The target is a response regulatory domain-containing protein from Brevibacillus, and the sequence here may be a single domain of it. The site combines helical surface, both hydrophobic and acidic, with an adjoining loop.

Target sequence: MATIMLAEDEAVLRMLIGDTLEDEGHELDIACDGEEALQKIGQNEYDLIILDYMMPKLTGFEVLQQLKQMDDKKAVKVLILSAKSQHAEQEKMREAGADDFMPKPFSPMDLVRKVEEMLA

The binder is a 116-residue nanobody that starts as: EVQLVESGGGLVQPGRSLTLSCAASGFTISSYIMGWYRQAPGKQRELVAAIYDVGTGYADSVKGRFTISRDNAKNSIYLQMNSLRPEDTALYYCAALEGFGAPPYWGQGTQVTVSS

Predicted starting complex, target first:
């Protein structure tokens, strides 16, 4: 239904989020760190990018900053996966262009609902 | 009280198979994300396989060889381990998570040793 990039370095989350969204009919492209995420964003078109806040090489914030400098990526929606204690960082990422946030922990069904809402 | 009890570990030769079991009590596994982790000596604990609702996931190192399954009637999960290799030697832990990013409930672990 939609083409989604998932940038997540933790194997549990990456595996289960990917399977959850593919079961809903979405096409997933996976990045395991921020550097891989940026490379794929520059090479491909996505309807939604899901970024973990903390990743090796480039953080989710650094990826978001570079994404928003790309003129051809203005329509892309961005969802940030964050810990609850990172509220101040959420405001910083919202100012940088993040469209929504999903605080950890979250259920698989909450993720599906959030994604559908953002793509509507 | 939440409890996870692993069983089925042992010493096996390379190329052979084992089935691990994890019996849960104190909660209903169908509401949880269930998984198997392993920890080899001197290594960090790593995810091997996870199951939730109808979805499953596997580490690249075990994909095609290991299969996670769930039996809700017995409130148990299983790990079928085929084509075992020496690098699969580890203490295997059952885990239960209330959601993505939640800290796991852990079992005590069951030892799997793959050696000739």
């Amino acid at each position: 239904m939609a083409t989604i990039m998932l940038a997540e370095d933790e194997a549990v989350l990456r595996m289960l989020i990917g399977d959850t969204l593919e079961d809903e009919g979405h096409e997933l492209d996976i990045a395991c760190d921020g550097e891989e995420a940026l490379q794929k964003i520059g090479q491909n078109e996505y309807d939604l990018i899901i970024l973990d806040y903390m990743m090796p090489k480039l953080t989710g914030f650094e990826v978001l900053q570079q994404l928003k400098q790309m003129d051809d990526k203005k329509a892309v929606k961005v969802l940030i996966l964050s810990a609850k204690s990172q509220h101040a960082e959420q405001e910083k990422m919202r100012e940088a262009g993040a469209d929504d946030f999903m605080p950890k922990p979250f259920s698989p069904m909450d993720l599906v609902r959030k994604v559908e809402e953002m793509l509507a | 009280e939440v409890q996870l009890v692993e069983s089925g570990g042992g010493l096996v030769q390379p190329g052979r198979s084992l089935t691990l079991s994890c019996a849960a009590s104190g909660f209903t596994i169908s509401s949880y994300i269930m998984g198997w982790y392993r920890q080899a000596p001197g290594k960090q604990r790593e995810l091997v396989a996870a199951i939730y609702d109808v979805g499953t996931g596997y580490a690249d190192s075990v994909k095609g060889r290991f299969t996670i399954s769930r039996d809700n009637a017995k409130n148990s999960i299983y790990l079928q381990m085929n084509s075992l290799r020496p690098e699969d030697t580890a203490l295997y832990y059952c885990a239960a998570l209330e959601g993505f990013g939640a800290p796991p409930y852990w079992g005590q672990g069951t030892q799997v040793t793959v050696s000739s």

Numbering is sequential along each chain, not by an antibody scheme. The structures and binding effects described here are all computed, not measured.

At the outset, the binder's CDR3 residue Phe100 lies against target Leu13, Leu16, Ile17 and Phe106 to Pro108, with a main-chain hydrogen bond to Phe106. Binder Ala102 meets target Pro105. In CDR2, Ala50 and Tyr52 rest on target Leu16 and Pro108 respectively, while framework Leu47 covers target Ala11, Val12 and Met15. Each step is made on, and compared with, the best design so far, called the reference.

Step 1 is Ile33Gln in CDR1, which is predicted to bind more weakly. Isoleucine only grazes target Leu16 and Pro108, yet with glutamine the binder cannot be placed reliably. A polar amide may be unwelcome beside these nonpolar residues.

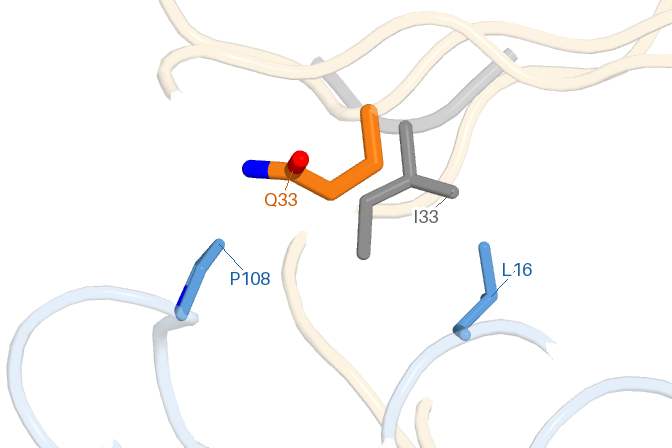
Ile33Gln near target Leu16 and Pro108, with the old side chain gray, the new one orange and target residues blue. Dashes in these pictures mark polar contacts in a single prediction; the text counts only contacts that most of the models share.

Step 2 pairs Tyr52Phe with Gly101Asn in CDR3, and predicted binding is about unchanged. Phe52 keeps target Pro108 and adds Leu16 and Met109, while Asn101 leans on target Lys104, which glycine hardly reaches. The added contact brings no net benefit, so the reference stays.

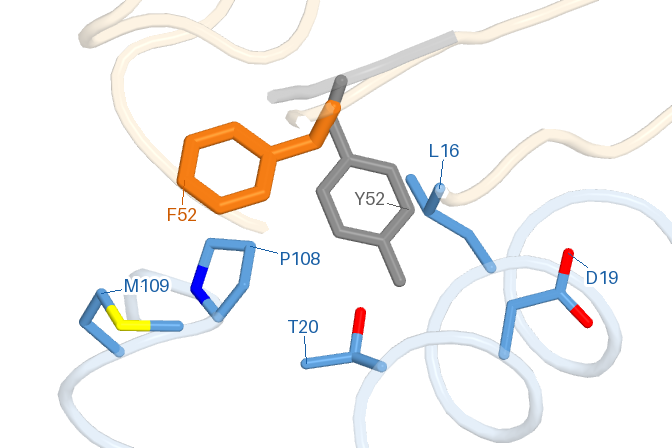
Tyr52Phe with target Leu16, Pro108 and Met109.

With Tyr52Pro, step 3, the nanobody is predicted to bind more weakly. The ring that rests on target Pro108 is gone, and no dependable binding mode emerges. Proline also restricts the backbone and may distort CDR2.

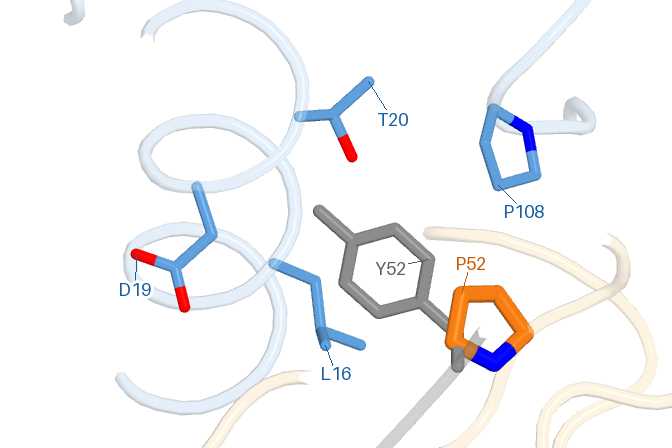
Tyr52Pro with target Leu16, Thr20 and Pro108.

Step 4 combines Ile33Met and Tyr52His, leaving predicted binding much the same and the reference in place. Met33 makes fuller contact with target Leu16 and Pro108 and extends to Val12. His52 stays on target Pro108, and the backbone of binder Val54 gains a hydrogen bond to target Thr20. A nonpolar chain at 33 and a smaller aromatic ring at 52 seem acceptable together.

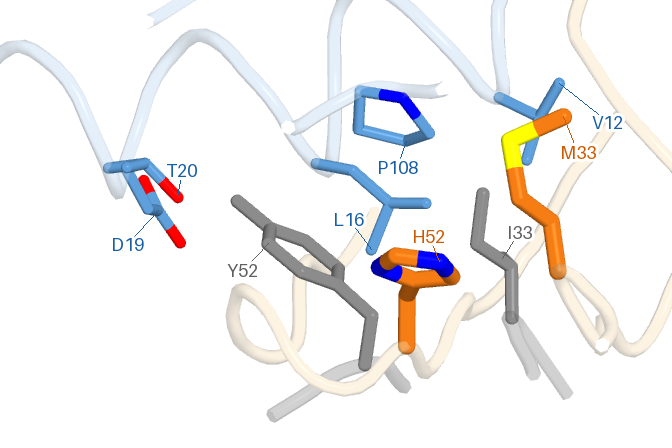
Ile33Met and Tyr52His with target Val12, Leu16 and Pro108.

Step 5, Thr56His in CDR2 with Phe100Ile, is predicted to bind more tightly and becomes the reference. His56 skims target Asp19, as threonine does, and now Leu16 too. Ile100 gives up target Leu16, Ile17 and Ser107 and picks up Val12, keeping Leu13, Phe106, Pro108 and the main-chain hydrogen bond. A compact branched chain may suit this hydrophobic patch, but neither substitution is tested alone.

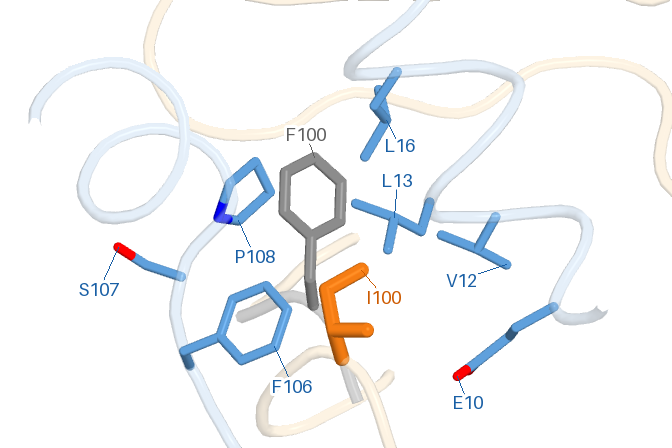
Phe100Ile with target Val12, Leu13, Phe106 and Pro108.

Val54Arg in CDR2, step 6, gives a design predicted to bind more tightly, and it is carried forward. Neither side chain holds a lasting contact with the target, and binder Leu47, Ala50 and Ile100 lose target Ala11, Leu16 and Leu13 respectively. The contacts do not explain the gain, though a positive charge may complement the acidic side of the site.

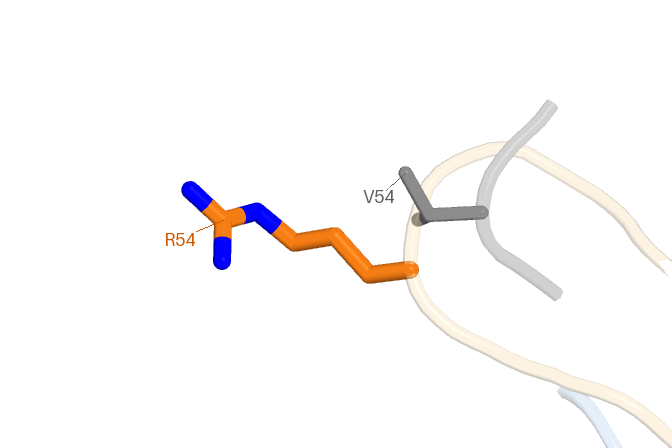
Val54Arg, with no target residue close enough to draw.

Step 7 makes the neighbouring substitution Asp53Asn, which is predicted to bind more tightly and is kept. Position 53 has no stable target contact either way, but binder Arg54 now forms a salt bridge with target Asp23, while Ile100 leaves target Pro108. Removing an adjacent negative charge plausibly frees the arginine to pair with the target.

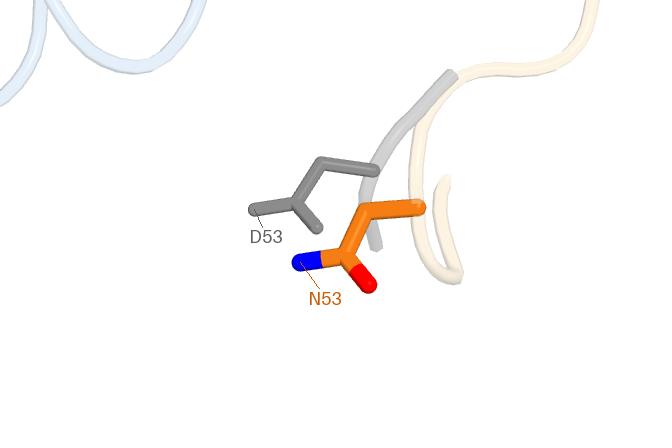
Asp53Asn, with the old binder laid onto the new pose and no target residue within drawing range.

In step 8, Leu97Met in CDR3 makes no appreciable difference to predicted binding. Neither of these similarly sized nonpolar residues engages the target consistently, and leucine stays.

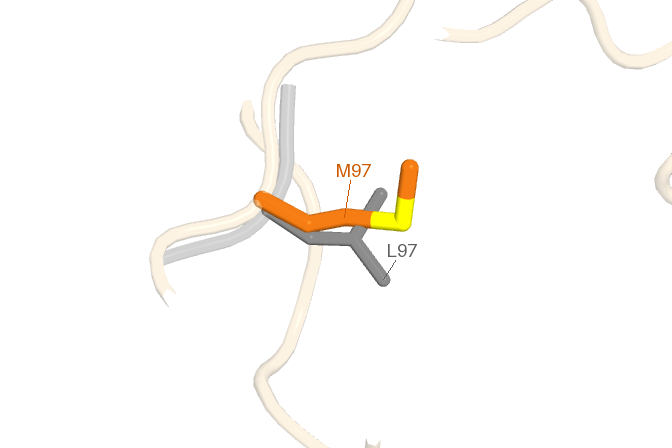
Leu97Met, with no target residue near enough to show.

Step 9 takes Tyr52Phe on its own, and the variant is predicted to bind about as tightly as the reference. Both rings lie against target Leu16, Pro108 and Met109, suggesting that the hydroxyl adds little in this pose. Tyrosine is retained.

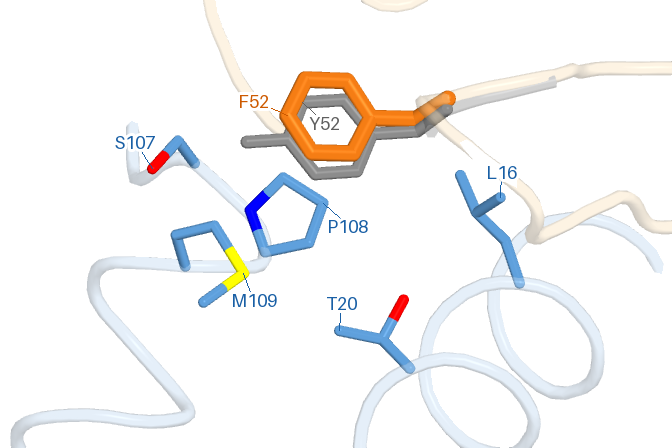
Tyr52Phe with target Leu16, Ser107, Pro108 and Met109.

After Gly101Met, step 10, the binder is predicted to bind much more weakly. Glycine brushes target Lys104 and Pro105, whereas methionine presses on Lys104, and the bridge from binder Arg54 to target Asp23 disappears. Asparagine reaches the same lysine in step 2 without evident cost, so the trouble may be methionine's longer nonpolar chain rather than the loss of glycine itself.

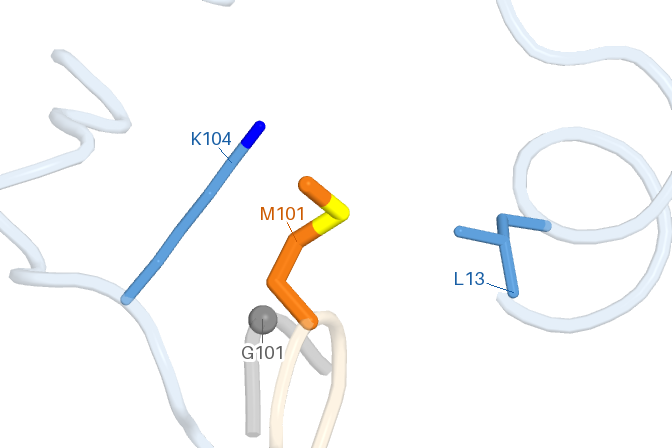
Gly101Met with target Leu13 and Lys104.

Step 11 brings Gly57Trp and Ala59Tyr into CDR2, and the result is predicted to bind more weakly. Where glycine just reaches target Val12, Met15 and Leu16, Trp57 spreads over Met15, Leu16, Asp19 and Thr20 and hydrogen-bonds to the Leu16 backbone. Position 59 trades a faint touch on target Val12 for one on Met15. The binder shifts, gaining some hydrophobic contacts and losing others, along with its salt bridge to target Asp23. The added bulk may displace more than it contributes.

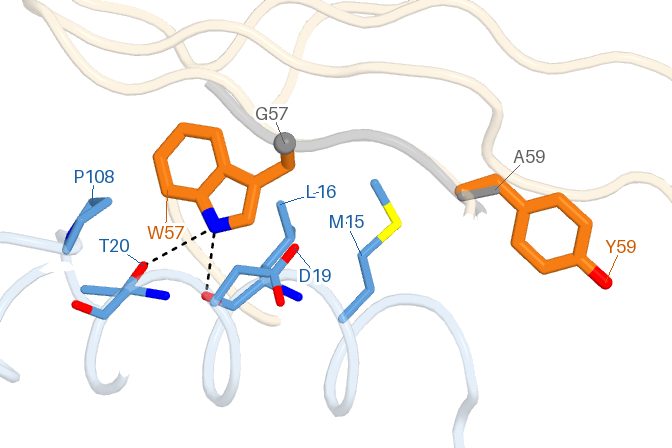
Gly57Trp and Ala59Tyr with target Met15, Leu16, Asp19 and Thr20, the old binder laid onto the new pose.

Step 12 brings Gly55Tyr and Gly57Ser into the same loop, giving a new reference that is predicted to bind more tightly. Both glycines make only marginal contact. Tyr55 lies across target Thr20, Asp23, Glu24 and Pro108 and hydrogen-bonds to Glu24, while Ser57 hydrogen-bonds to target Asp19 and the Met15 backbone. As the binder repositions, its Arg54 gains a salt bridge with target Glu24, its Leu47 moves from target Leu13 to Met15 and Leu16, and its Tyr52 leaves target Leu16 and Met109. Hydroxyl donors appear well matched to this acidic helix face, although the two substitutions cannot be credited separately.

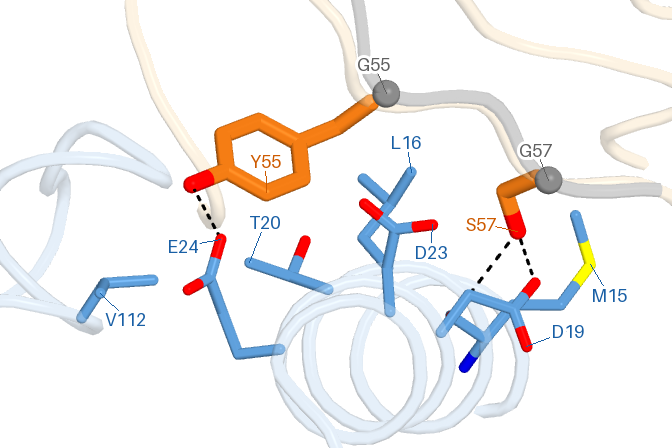
Gly55Tyr and Gly57Ser with target Met15, Asp19, Asp23 and Glu24, the old binder laid onto the new pose.

The Tyr52Leu variant of step 13 is predicted to bind more weakly. Both residues contact target Pro108, so the contacts offer no explanation. Since phenylalanine and histidine are tolerated in earlier steps, a flat ring probably fits the proline better than a branched chain does.

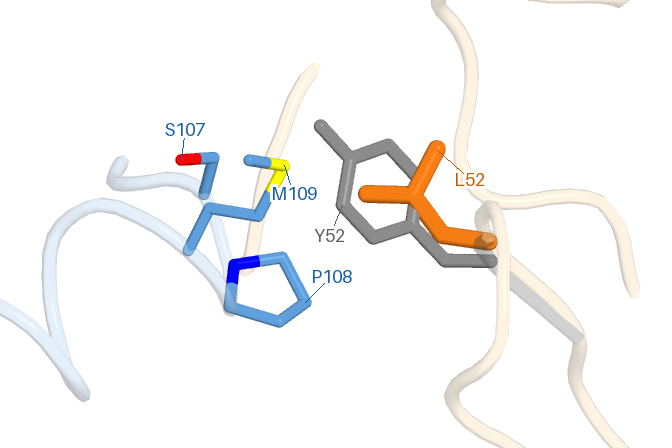
Tyr52Leu with target Ser107, Pro108 and Met109.

With Gly101Trp and Ala102Phe in step 14, the design is predicted to bind far more weakly. In the reference, Gly101 sits lightly by target Leu13 and Pro105, and Ala102 rests on that proline. The variant has no trustworthy placement. Large rings may crowd CDR3 away from the target loop, and either could be responsible.

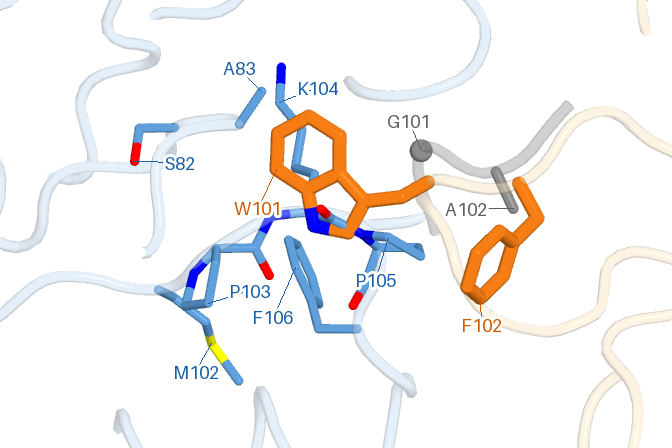
Gly101Trp and Ala102Phe with target Lys104, Pro105 and Phe106, the variant laid onto the earlier design's pose.

Step 15, Gly99Ala in CDR3, is predicted to bind more tightly and is adopted. The added methyl turns a glancing approach to target Pro105 and Phe106 into close packing. Framework Tyr37 gains target Val12, and binder Tyr52 regains target Leu16 with a hydrogen bond to its backbone, though binder Tyr55 leaves target Pro108. Alanine probably fills a small gap and may steady the loop.

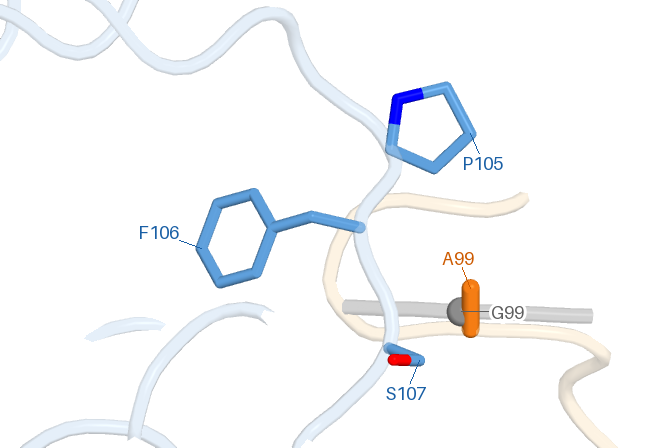
Gly99Ala with target Pro105, Phe106 and Ser107.

Leu97Phe, step 16, yields a binder predicted to bind much more weakly. Leucine grazes target Leu16, and phenylalanine only grazes Val12. Despite new contacts elsewhere with target Leu13, Met15 and Met109, binder Tyr37 loses target Val12, and target Leu16 loses both its packing with binder Leu47 and its hydrogen bond with binder Tyr52. As flexible methionine is tolerated in step 8, the rigid ring may be disturbing its neighbours.

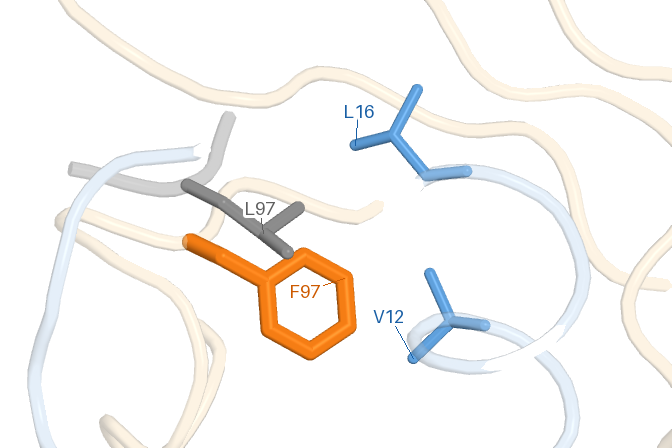
Leu97Phe with target Val12 and Leu16.

The best design overall comes from step 15 and is predicted to bind far more tightly than the start, with a confidently modelled interface. It carries Asp53Asn, Val54Arg, Gly55Tyr, Thr56His, Gly57Ser, Gly99Ala and Phe100Ile.

Final sequence: EVQLVESGGGLVQPGRSLTLSCAASGFTISSYIMGWYRQAPGKQRELVAAIYNRYHSYADSVKGRFTISRDNAKNSIYLQMNSLRPEDTALYYCAALEAIGAPPYWGQGTQVTVSS

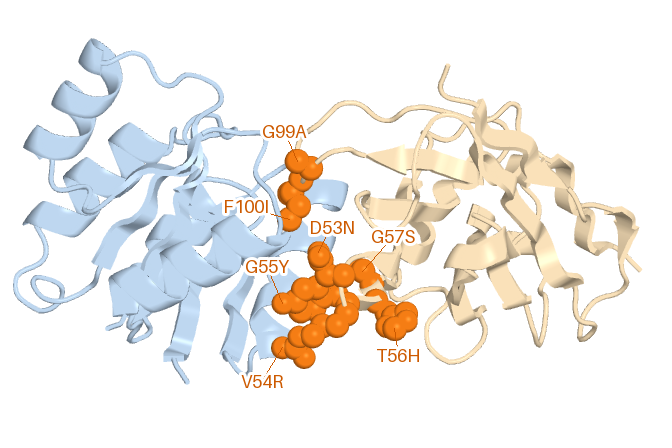
The final complex, with the target pale blue, the binder pale orange and side chains that differ from the start as orange spheres.

Against this target, the predictions favor nonpolar cover for the hydrophobic patch and loop. Binder Tyr37 and Leu47 between them cover target Val12, Met15 and Leu16. Binder Ile100 sits on target Leu16, Ile17, Phe106 and Pro108 and keeps the main-chain bond to Phe106, with small alanines at 99 and 102 against target Pro105. Beside target Pro108, the preference is for a nonpolar chain at binder position 33 and an aromatic ring at 52, where tyrosine also hydrogen-bonds to target Thr20 and the Leu16 backbone.

On the acidic helix face, they favor positive charge and hydrogen-bond donors in CDR2: Arg54 and Tyr55 for target Glu24, Ser57 for target Asp19, and a neutral residue at 53. They disfavor glutamine at binder position 33, proline or leucine at 52, phenylalanine at 97, methionine at 101, and paired large aromatics at 57 and 59 or at 101 and 102.